Researcher: The target is the toxin CcdB, with this sequence: MRCNAPRANGRPSLRRTAPSPTSSPHLLTDQFDVYANVGQNKNIPYVVVVQSKIFDAAPRRVVIPLVRKSTQSPTPSRVTPELTVAGHSVILQPLETTSVPLAVLNKPAGTLKDQGQLIIDALEELFTRSFG

The starting minibinder is: SEEEREEAVKRIVIEHFKREFRRLLNEGLLQSPEDIDLGQELMRRAIEEALANPERAEEIAREGAREWREGVERALS

A model of the two together, with the target as the first chain:
């Protein structure tokens, strides 16, 4: 799995920070922020950002697709958990993690920070799965 | 059994790398697929070394996880 997970906590001694503009850091993507997916695949209504704000000057972000729960979607598991975005049930697809241009992340749809532990657990499981 | 002992040694290494994964994730230091690839390669090597030197498994696991963090930190510009 190619998960690139952004910073989430206060263990800061070796943390690198990107310069911020004079406004709030909330003008940039944060870990677990959710955006509407404006692409052609209607079964993928959202993506969630897992990349740290440390590289906010970078032109791309690492995201994980959130697919609509349906009879045609995969059954949820620990590595593909069911999450809730704006009252909708979606399923995290970590094996479909990809990089997108920052410009396509222009329709905010909330945050999954309160469900972040489910995302962390899935990524941790995939990181170690082949080792047992 | 020998299989149980080997599994216990692997678990020592895996748990150290899982803890480091969580720390790096929460600190926002995992920035690219190469950071993940490095961690998995170091974990594989640590498992092999720990199986060959079971009495040093904790030391090997700790050093492997530290090497991962140092490699990730060196990659940041």
């Amino acid at each position: 799995m190619r998960c690139n997970a952004p910073r989430a906590n206060g263990r800061p001694s070796l943390r690198r920070t990107a310069p911020s503009p004079t406004s709030s850091p909330h003008l940039l993507t944060d870990q677990f922020d959710v955006y509407a997916n404006v692409g052609q695949n209607k079964n993928i209504p959202y993506v969630v950002v897992v990349q740290s704000k440390i590289f906010d000057a970078a032109p791309r972000r690492v995201v994980i697709p959130l697919v609509r729960k349906s009879t045609q979607s995969p059954t949820p598991s620990r590595v593909t958990p069911e999450l809730t975005v704006a009252g909708h049930s979606v399923i995290l697809q970590p094996l479909e993690t990809t990089s997108v241009p920052l410009a396509v992340l222009n329709k905010p749809a909330g945050t999954l920070k309160d469900q972040g532990q489910l995302i962390i657990d899935a990524l941790e499981e995939l990181f170690t799965r082949s080792f047992g | 059994s020998e299989e149980e002992r080997e599994e216990a040694v692997k678990r020592i290494v895996i748990e150290h790398f899982k803890r480091e994964f969580r720390r790096l994730l929460n600190e926002g230091l995992l920035q690219s697929p190469e950071d993940i690839d490095l961690g998995q390669e170091l974990m594989r090597r640590a498992i092999e070394e720990a199986l060959a030197n079971p009495e040093r498994a904790e030391e090997i696991a700790r050093e492997g996880a530290r090497e991962w963090r140092e490699g990730v930190e060196r990659a940041l510009s």

Modeller: The structures and binding effects discussed here, however plausible, are computed rather than measured.

Researcher: Is there any binding penalty from the binder changes Ile14Tyr and Leu25Phe?

Modeller: Yes, a penalty is predicted. In the binder's first helix, Ile14 rests against the target's Thr128 and Phe131, while Leu25 grazes its Ile120. The variant has no reliable pose. Either ring may be too bulky.

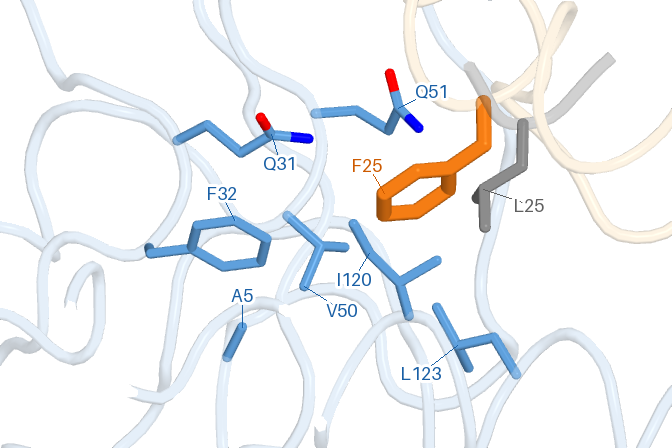
Leu25Phe near the target's Ile120 and Leu123, with the old side chain gray, the new one orange and target residues blue. Dashes in these pictures mark polar contacts in a single prediction; a bond that most other predictions lack is treated as absent in the text.

Researcher: If Met43Phe were the only difference from the working design, would binding stay the same?

Modeller: No, predicted binding falls sharply. Met43, in the second helix, lies against the target's Phe127, Thr128 and Phe131. With phenylalanine, no convincing pose emerges. A flexible chain probably fits here where a rigid ring cannot.

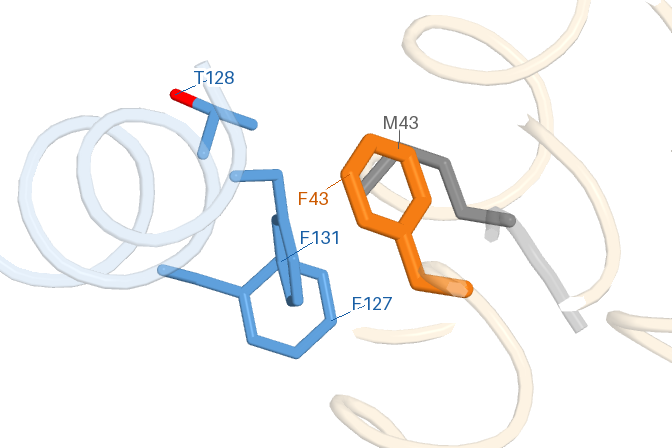
Met43Phe with the target's Phe127, Thr128 and Phe131.

Researcher: Leu30Gly with Gln40Asn would impair recognition of the target. True?

Modeller: True, severely so in the prediction. The binder's loop residue Leu30 has no steady contact, but its Gln40 hydrogen-bonds to the backbone of target Phe127 and packs against Phe127 and Phe131. The variant's placement is uncertain. Asparagine may fall short, or glycine may loosen the loop.

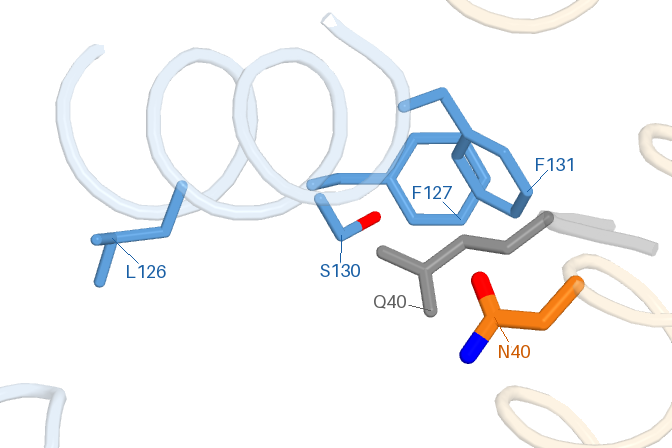
Gln40Asn near the target's Phe127 and Phe131.

Researcher: Is the version with Glu27Gln, Gln40Tyr and Met43Tyr a better binder than the working design?

Modeller: No, it is predicted to be much poorer, with no dependable pose. Binder Glu27 only brushes target Ile54. The tyrosines replace flexible side chains against the target's Phe127 and Phe131, so crowding is plausible, though no change is isolated.

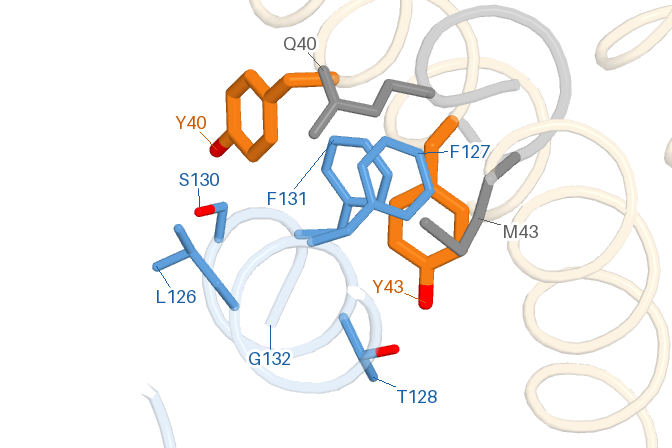
Gln40Tyr and Met43Tyr near the target's Phe127, Thr128 and Phe131.

Researcher: Any penalty from Ile47Leu?

Modeller: None is predicted, and no bonus either. Both hydrophobic side chains reach from the second helix to target Phe131. The pose shifts: binder Arg22 and Leu29 pick up the target's Ile120 and Phe55, respectively, while binder Lys18 leaves target Glu124. The working design keeps isoleucine.

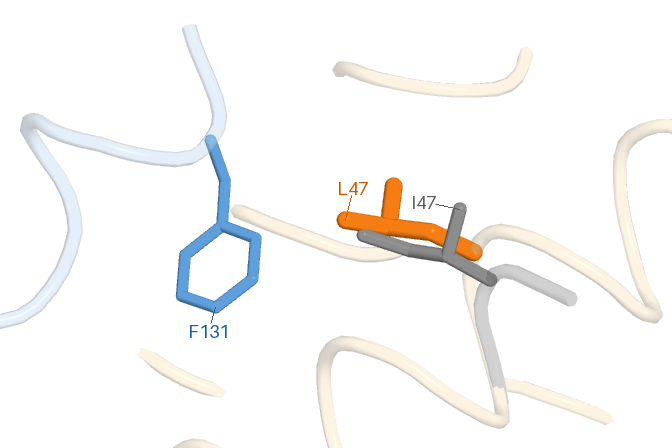
Ile47Leu beside the target's Phe131.

Researcher: With Asn26Asp, Ile36Leu and Gln40Met, would binding stay the same?

Modeller: No, it is expected to drop steeply. Binder Asn26 has no stable contact, and Ile36 just skims target Phe127. Methionine cannot make Gln40's side-chain hydrogen bond, which may be why no trustworthy pose appears, but the other changes could contribute.

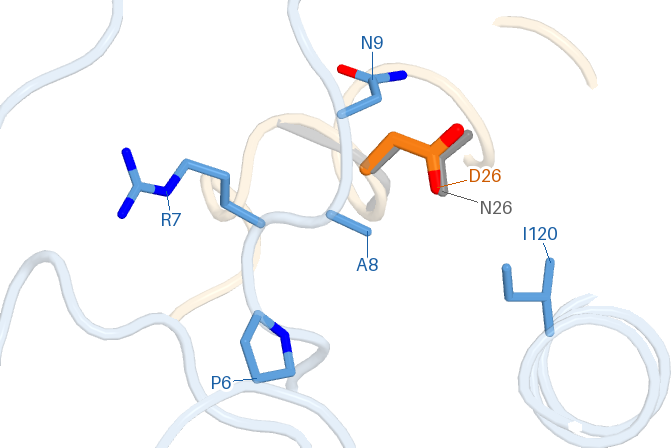
Asn26Asp, overlaid on the earlier pose, near the target's Arg7 and Ile120.

Researcher: Lys18Tyr, Arg44Tyr and Glu73Tyr would impair recognition. True?

Modeller: True, the predicted loss is large, and the pose is unresolved. Binder Lys18 lies on the target's Glu124 and Thr128, Arg44 lies on its Phe131, and third-helix Glu73 has no lasting contact. Losing long, positive side chains, especially beside a glutamate, may be responsible.

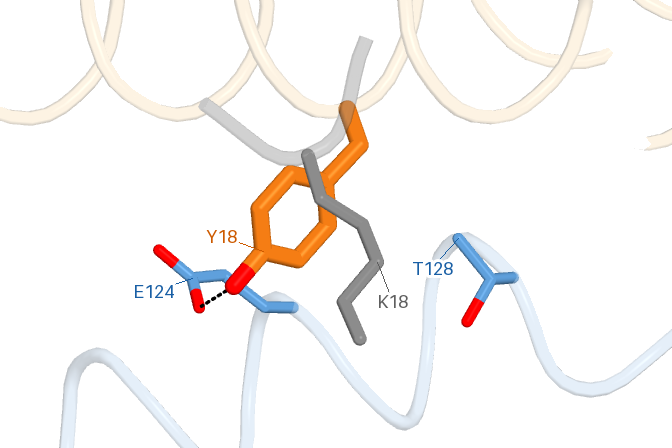
Lys18Tyr with the target's Glu124 and Thr128.

Researcher: Does Lys10Asp with Met43Asn make a better binder?

Modeller: No, a far poorer one is predicted, without a credible pose. Binder Lys10 hardly reaches target Phe131, whereas Met43 packs against it. Short, polar asparagine probably covers that hydrophobic patch badly, though the charge reversal could also hurt.

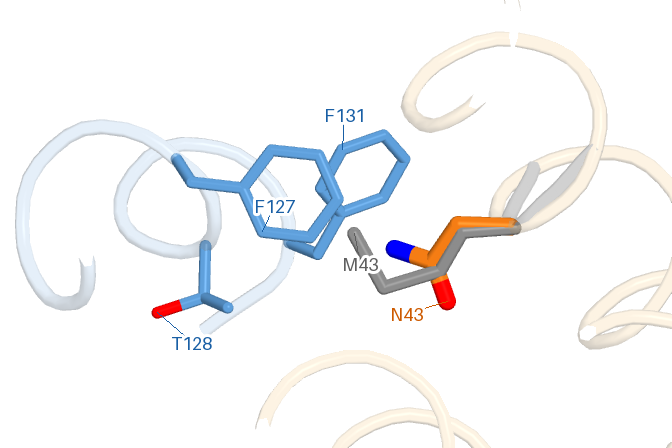
Met43Asn, overlaid on the earlier pose, with the target's Phe127, Thr128 and Phe131.

Researcher: Any penalty from Lys10Asp, Asn26Leu and Gly28Asp?

Modeller: Yes, a heavy predicted penalty, with no settled pose. Binder Lys10 and Gly28 only brush the target's Phe131 and Ile54, respectively, and Asn26 holds nothing steadily, so contacts explain little. The loop may need glycine's flexibility.

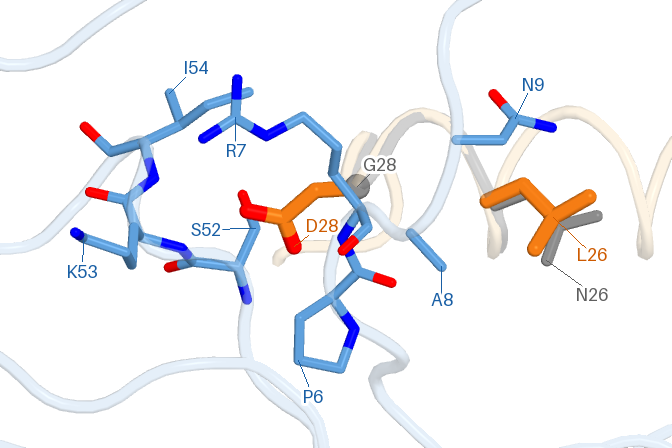
Asn26Leu and Gly28Asp, overlaid on the earlier pose, near the target's Arg7, Ser52 and Ile54.

Researcher: With His16Asn, Leu29Arg and Gly71Leu, would binding stay the same?

Modeller: No, predicted binding rises greatly, and this becomes the working design. Unlike Leu29, the loop's new arginine packs against target Phe55, an aromatic partner that suits its flat, charged end. Binder positions 16 and 71 have no steady contact before or after.

The pose shifts too. Binder Arg22 gains packing on target Ile120 and a salt bridge to Asp121, and binder Leu25 gains a backbone hydrogen bond to target Gln31, while Met43 loses target Thr128. The credit belongs to the changes as a set.

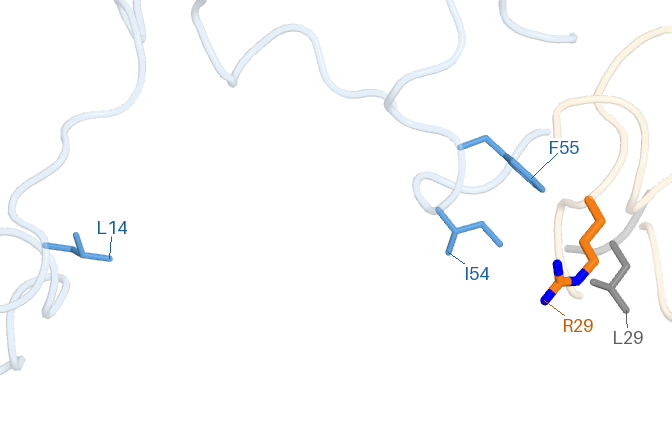
Leu29Arg with the target's Ile54 and Phe55.

Researcher: Asn26Glu with Glu34Arg would impair recognition. True?

Modeller: Not true; predicted recognition improves, and both are carried forward. Position 26, in the first helix, grazes the target's Gln31 and Ile120 either way, and position 34, in the second, has no consistent contact. The contacts don't explain the gain.

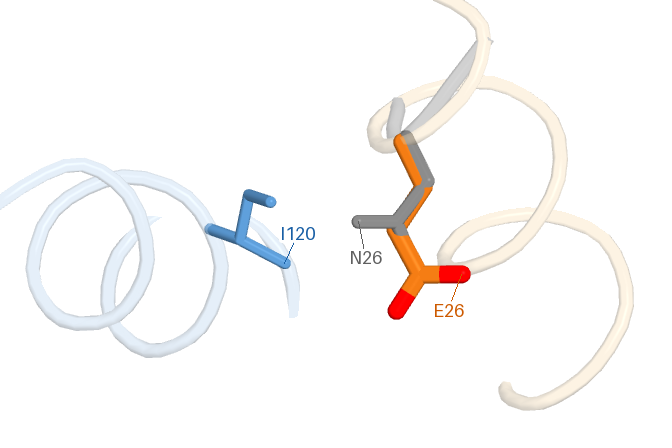
Asn26Glu near the target's Ile120.

Researcher: Is the Glu26Gln version a better binder than the working design?

Modeller: No, it is predicted to be much poorer. Glutamine has nearly the same shape and makes the same faint contacts with the target's Gln31 and Ile120. That suggests the negative charge matters, although the contacts don't show how.

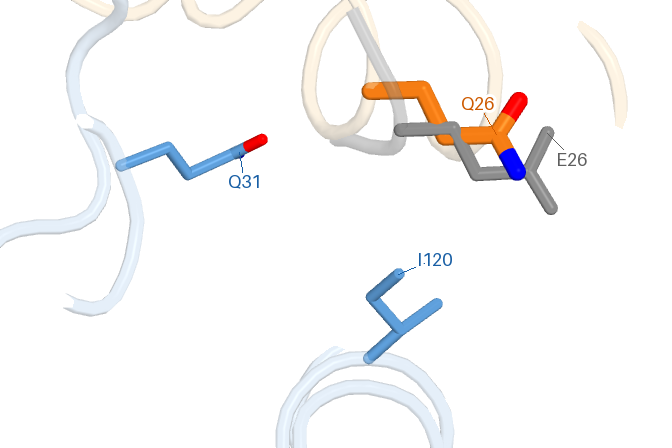
Glu26Gln near the target's Gln31 and Ile120.

Researcher: Any penalty from Arg29Met?

Modeller: Yes, a large one is predicted. Methionine loses arginine's hold on target Phe55. Binder Leu25 gains target Val50 but loses its hydrogen bond to target Gln31. Also gone are binder Arg22's salt bridge to target Asp121 and binder Gly28's backbone bond to target Ser52. With leucine also lacking a steady contact here in the starting design, arginine seems to anchor the loop in a way hydrophobic chains don't.

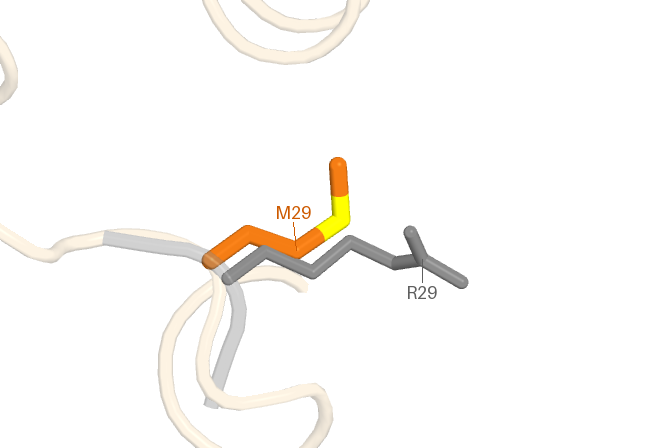
Arg29Met, with the old binder overlaid on the new pose and no target residue close enough to draw.

Researcher: If Trp68Tyr were the only difference, would binding stay the same?

Modeller: No, it is predicted to increase, so tyrosine joins the working design. In the third helix, Trp68 packs against target Phe127, which tyrosine scarcely meets. However, binder Arg29 gains target Ile54, and binder Gln40 adds a hydrogen bond to the backbone of target Leu126. The smaller ring may let the binder settle better.

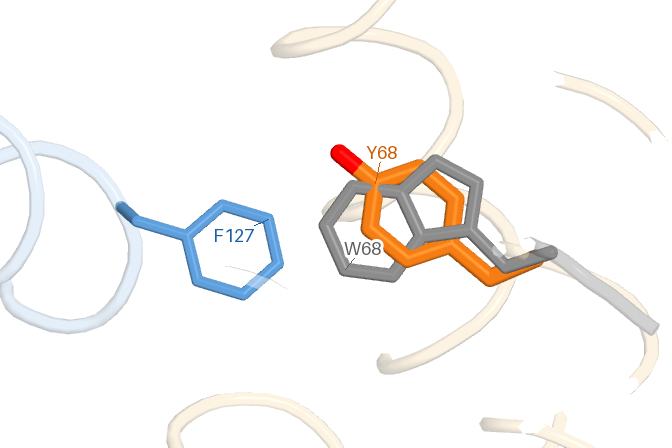
Trp68Tyr beside the target's Phe127.

Researcher: Gln31Val in the binder would impair recognition. True?

Modeller: True, predicted recognition suffers badly. This loop glutamine lies against target Phe55, while valine meets the target's Val50, Gln51 and Val62 instead. Binder Arg29 loses target Ile54, and binder Pro33 loses target Thr98. The short, branched side chain may draw the loop out of position.

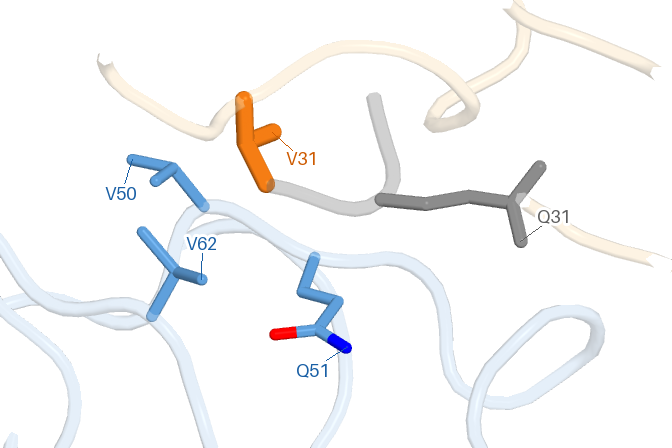
Gln31Val, with the old binder overlaid on the new pose, near the target's Val50, Gln51 and Val62.

Researcher: Does Glu26Tyr with Arg44Ile make a better binder?

Modeller: No, a far poorer one is predicted. Binder Tyr26 touches more than glutamate does, packing against the target's Ser52 and Ile120 and bonding backbone to backbone with Ser52. Ile44 keeps arginine's contact with target Phe131. But binder Arg29 loses target Ile54, and Gln40 loses Phe131. Removing the charge at 26 may again be costly, though Arg44Ile could share the blame.

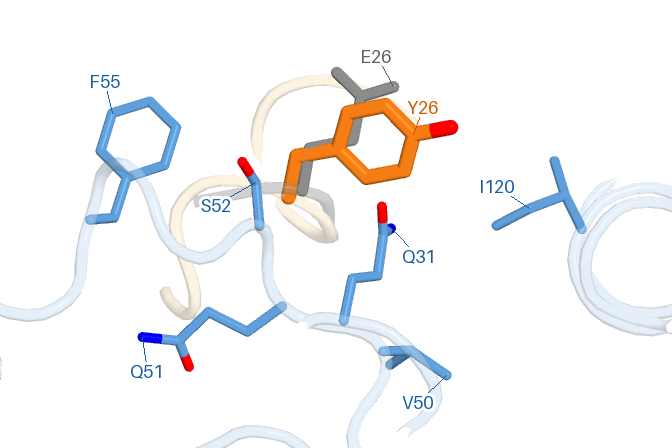
Glu26Tyr near the target's Gln31, Ser52 and Ile120.

Researcher: Which design is best overall?

Modeller: The one carrying His16Asn, Asn26Glu, Leu29Arg, Glu34Arg, Trp68Tyr and Gly71Leu. It has a confidently modelled interface and is predicted to bind far better than the start: SEEEREEAVKRIVIENFKREFRRLLEEGRLQSPRDIDLGQELMRRAIEEALANPERAEEIAREGAREYRELVERALS

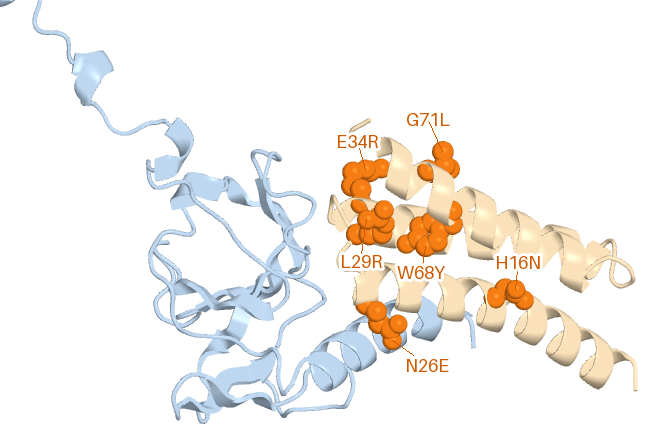
The final complex, with the target pale blue, the binder pale orange and side chains that differ from the start as orange spheres.

Researcher: What does this target want from a binder?

Modeller: The predictions favor hydrophobic cover for the target's helical Leu123, Phe127 and Phe131, supplied by binder Ile14, Phe17, Phe21, Leu25, flexible Met43, and isoleucine or leucine at 47. Long polar side chains complete this face: binder Arg22 pairs with the target's Asp121 and Glu124, Gln40 bonds to its backbone, and Lys18 and Arg44 add packing.

At the target's loop, they favor binder Arg29 and Gln31 against Phe55, with backbone bonds from binder residues 27, 28 and 30 to the target's Gln51 and Ser52. Binder Pro33 rests on the target's strand around Thr98. Glutamate is preferred at binder position 26, and tyrosine over tryptophan at 68.

They argue against phenylalanine at 43, methionine at 29, valine at 31 and removing the charge at 26. Replacing Gln40, or adding rings at 14, 18, 25 or 44, also looks risky, though the evidence there comes only from combined changes.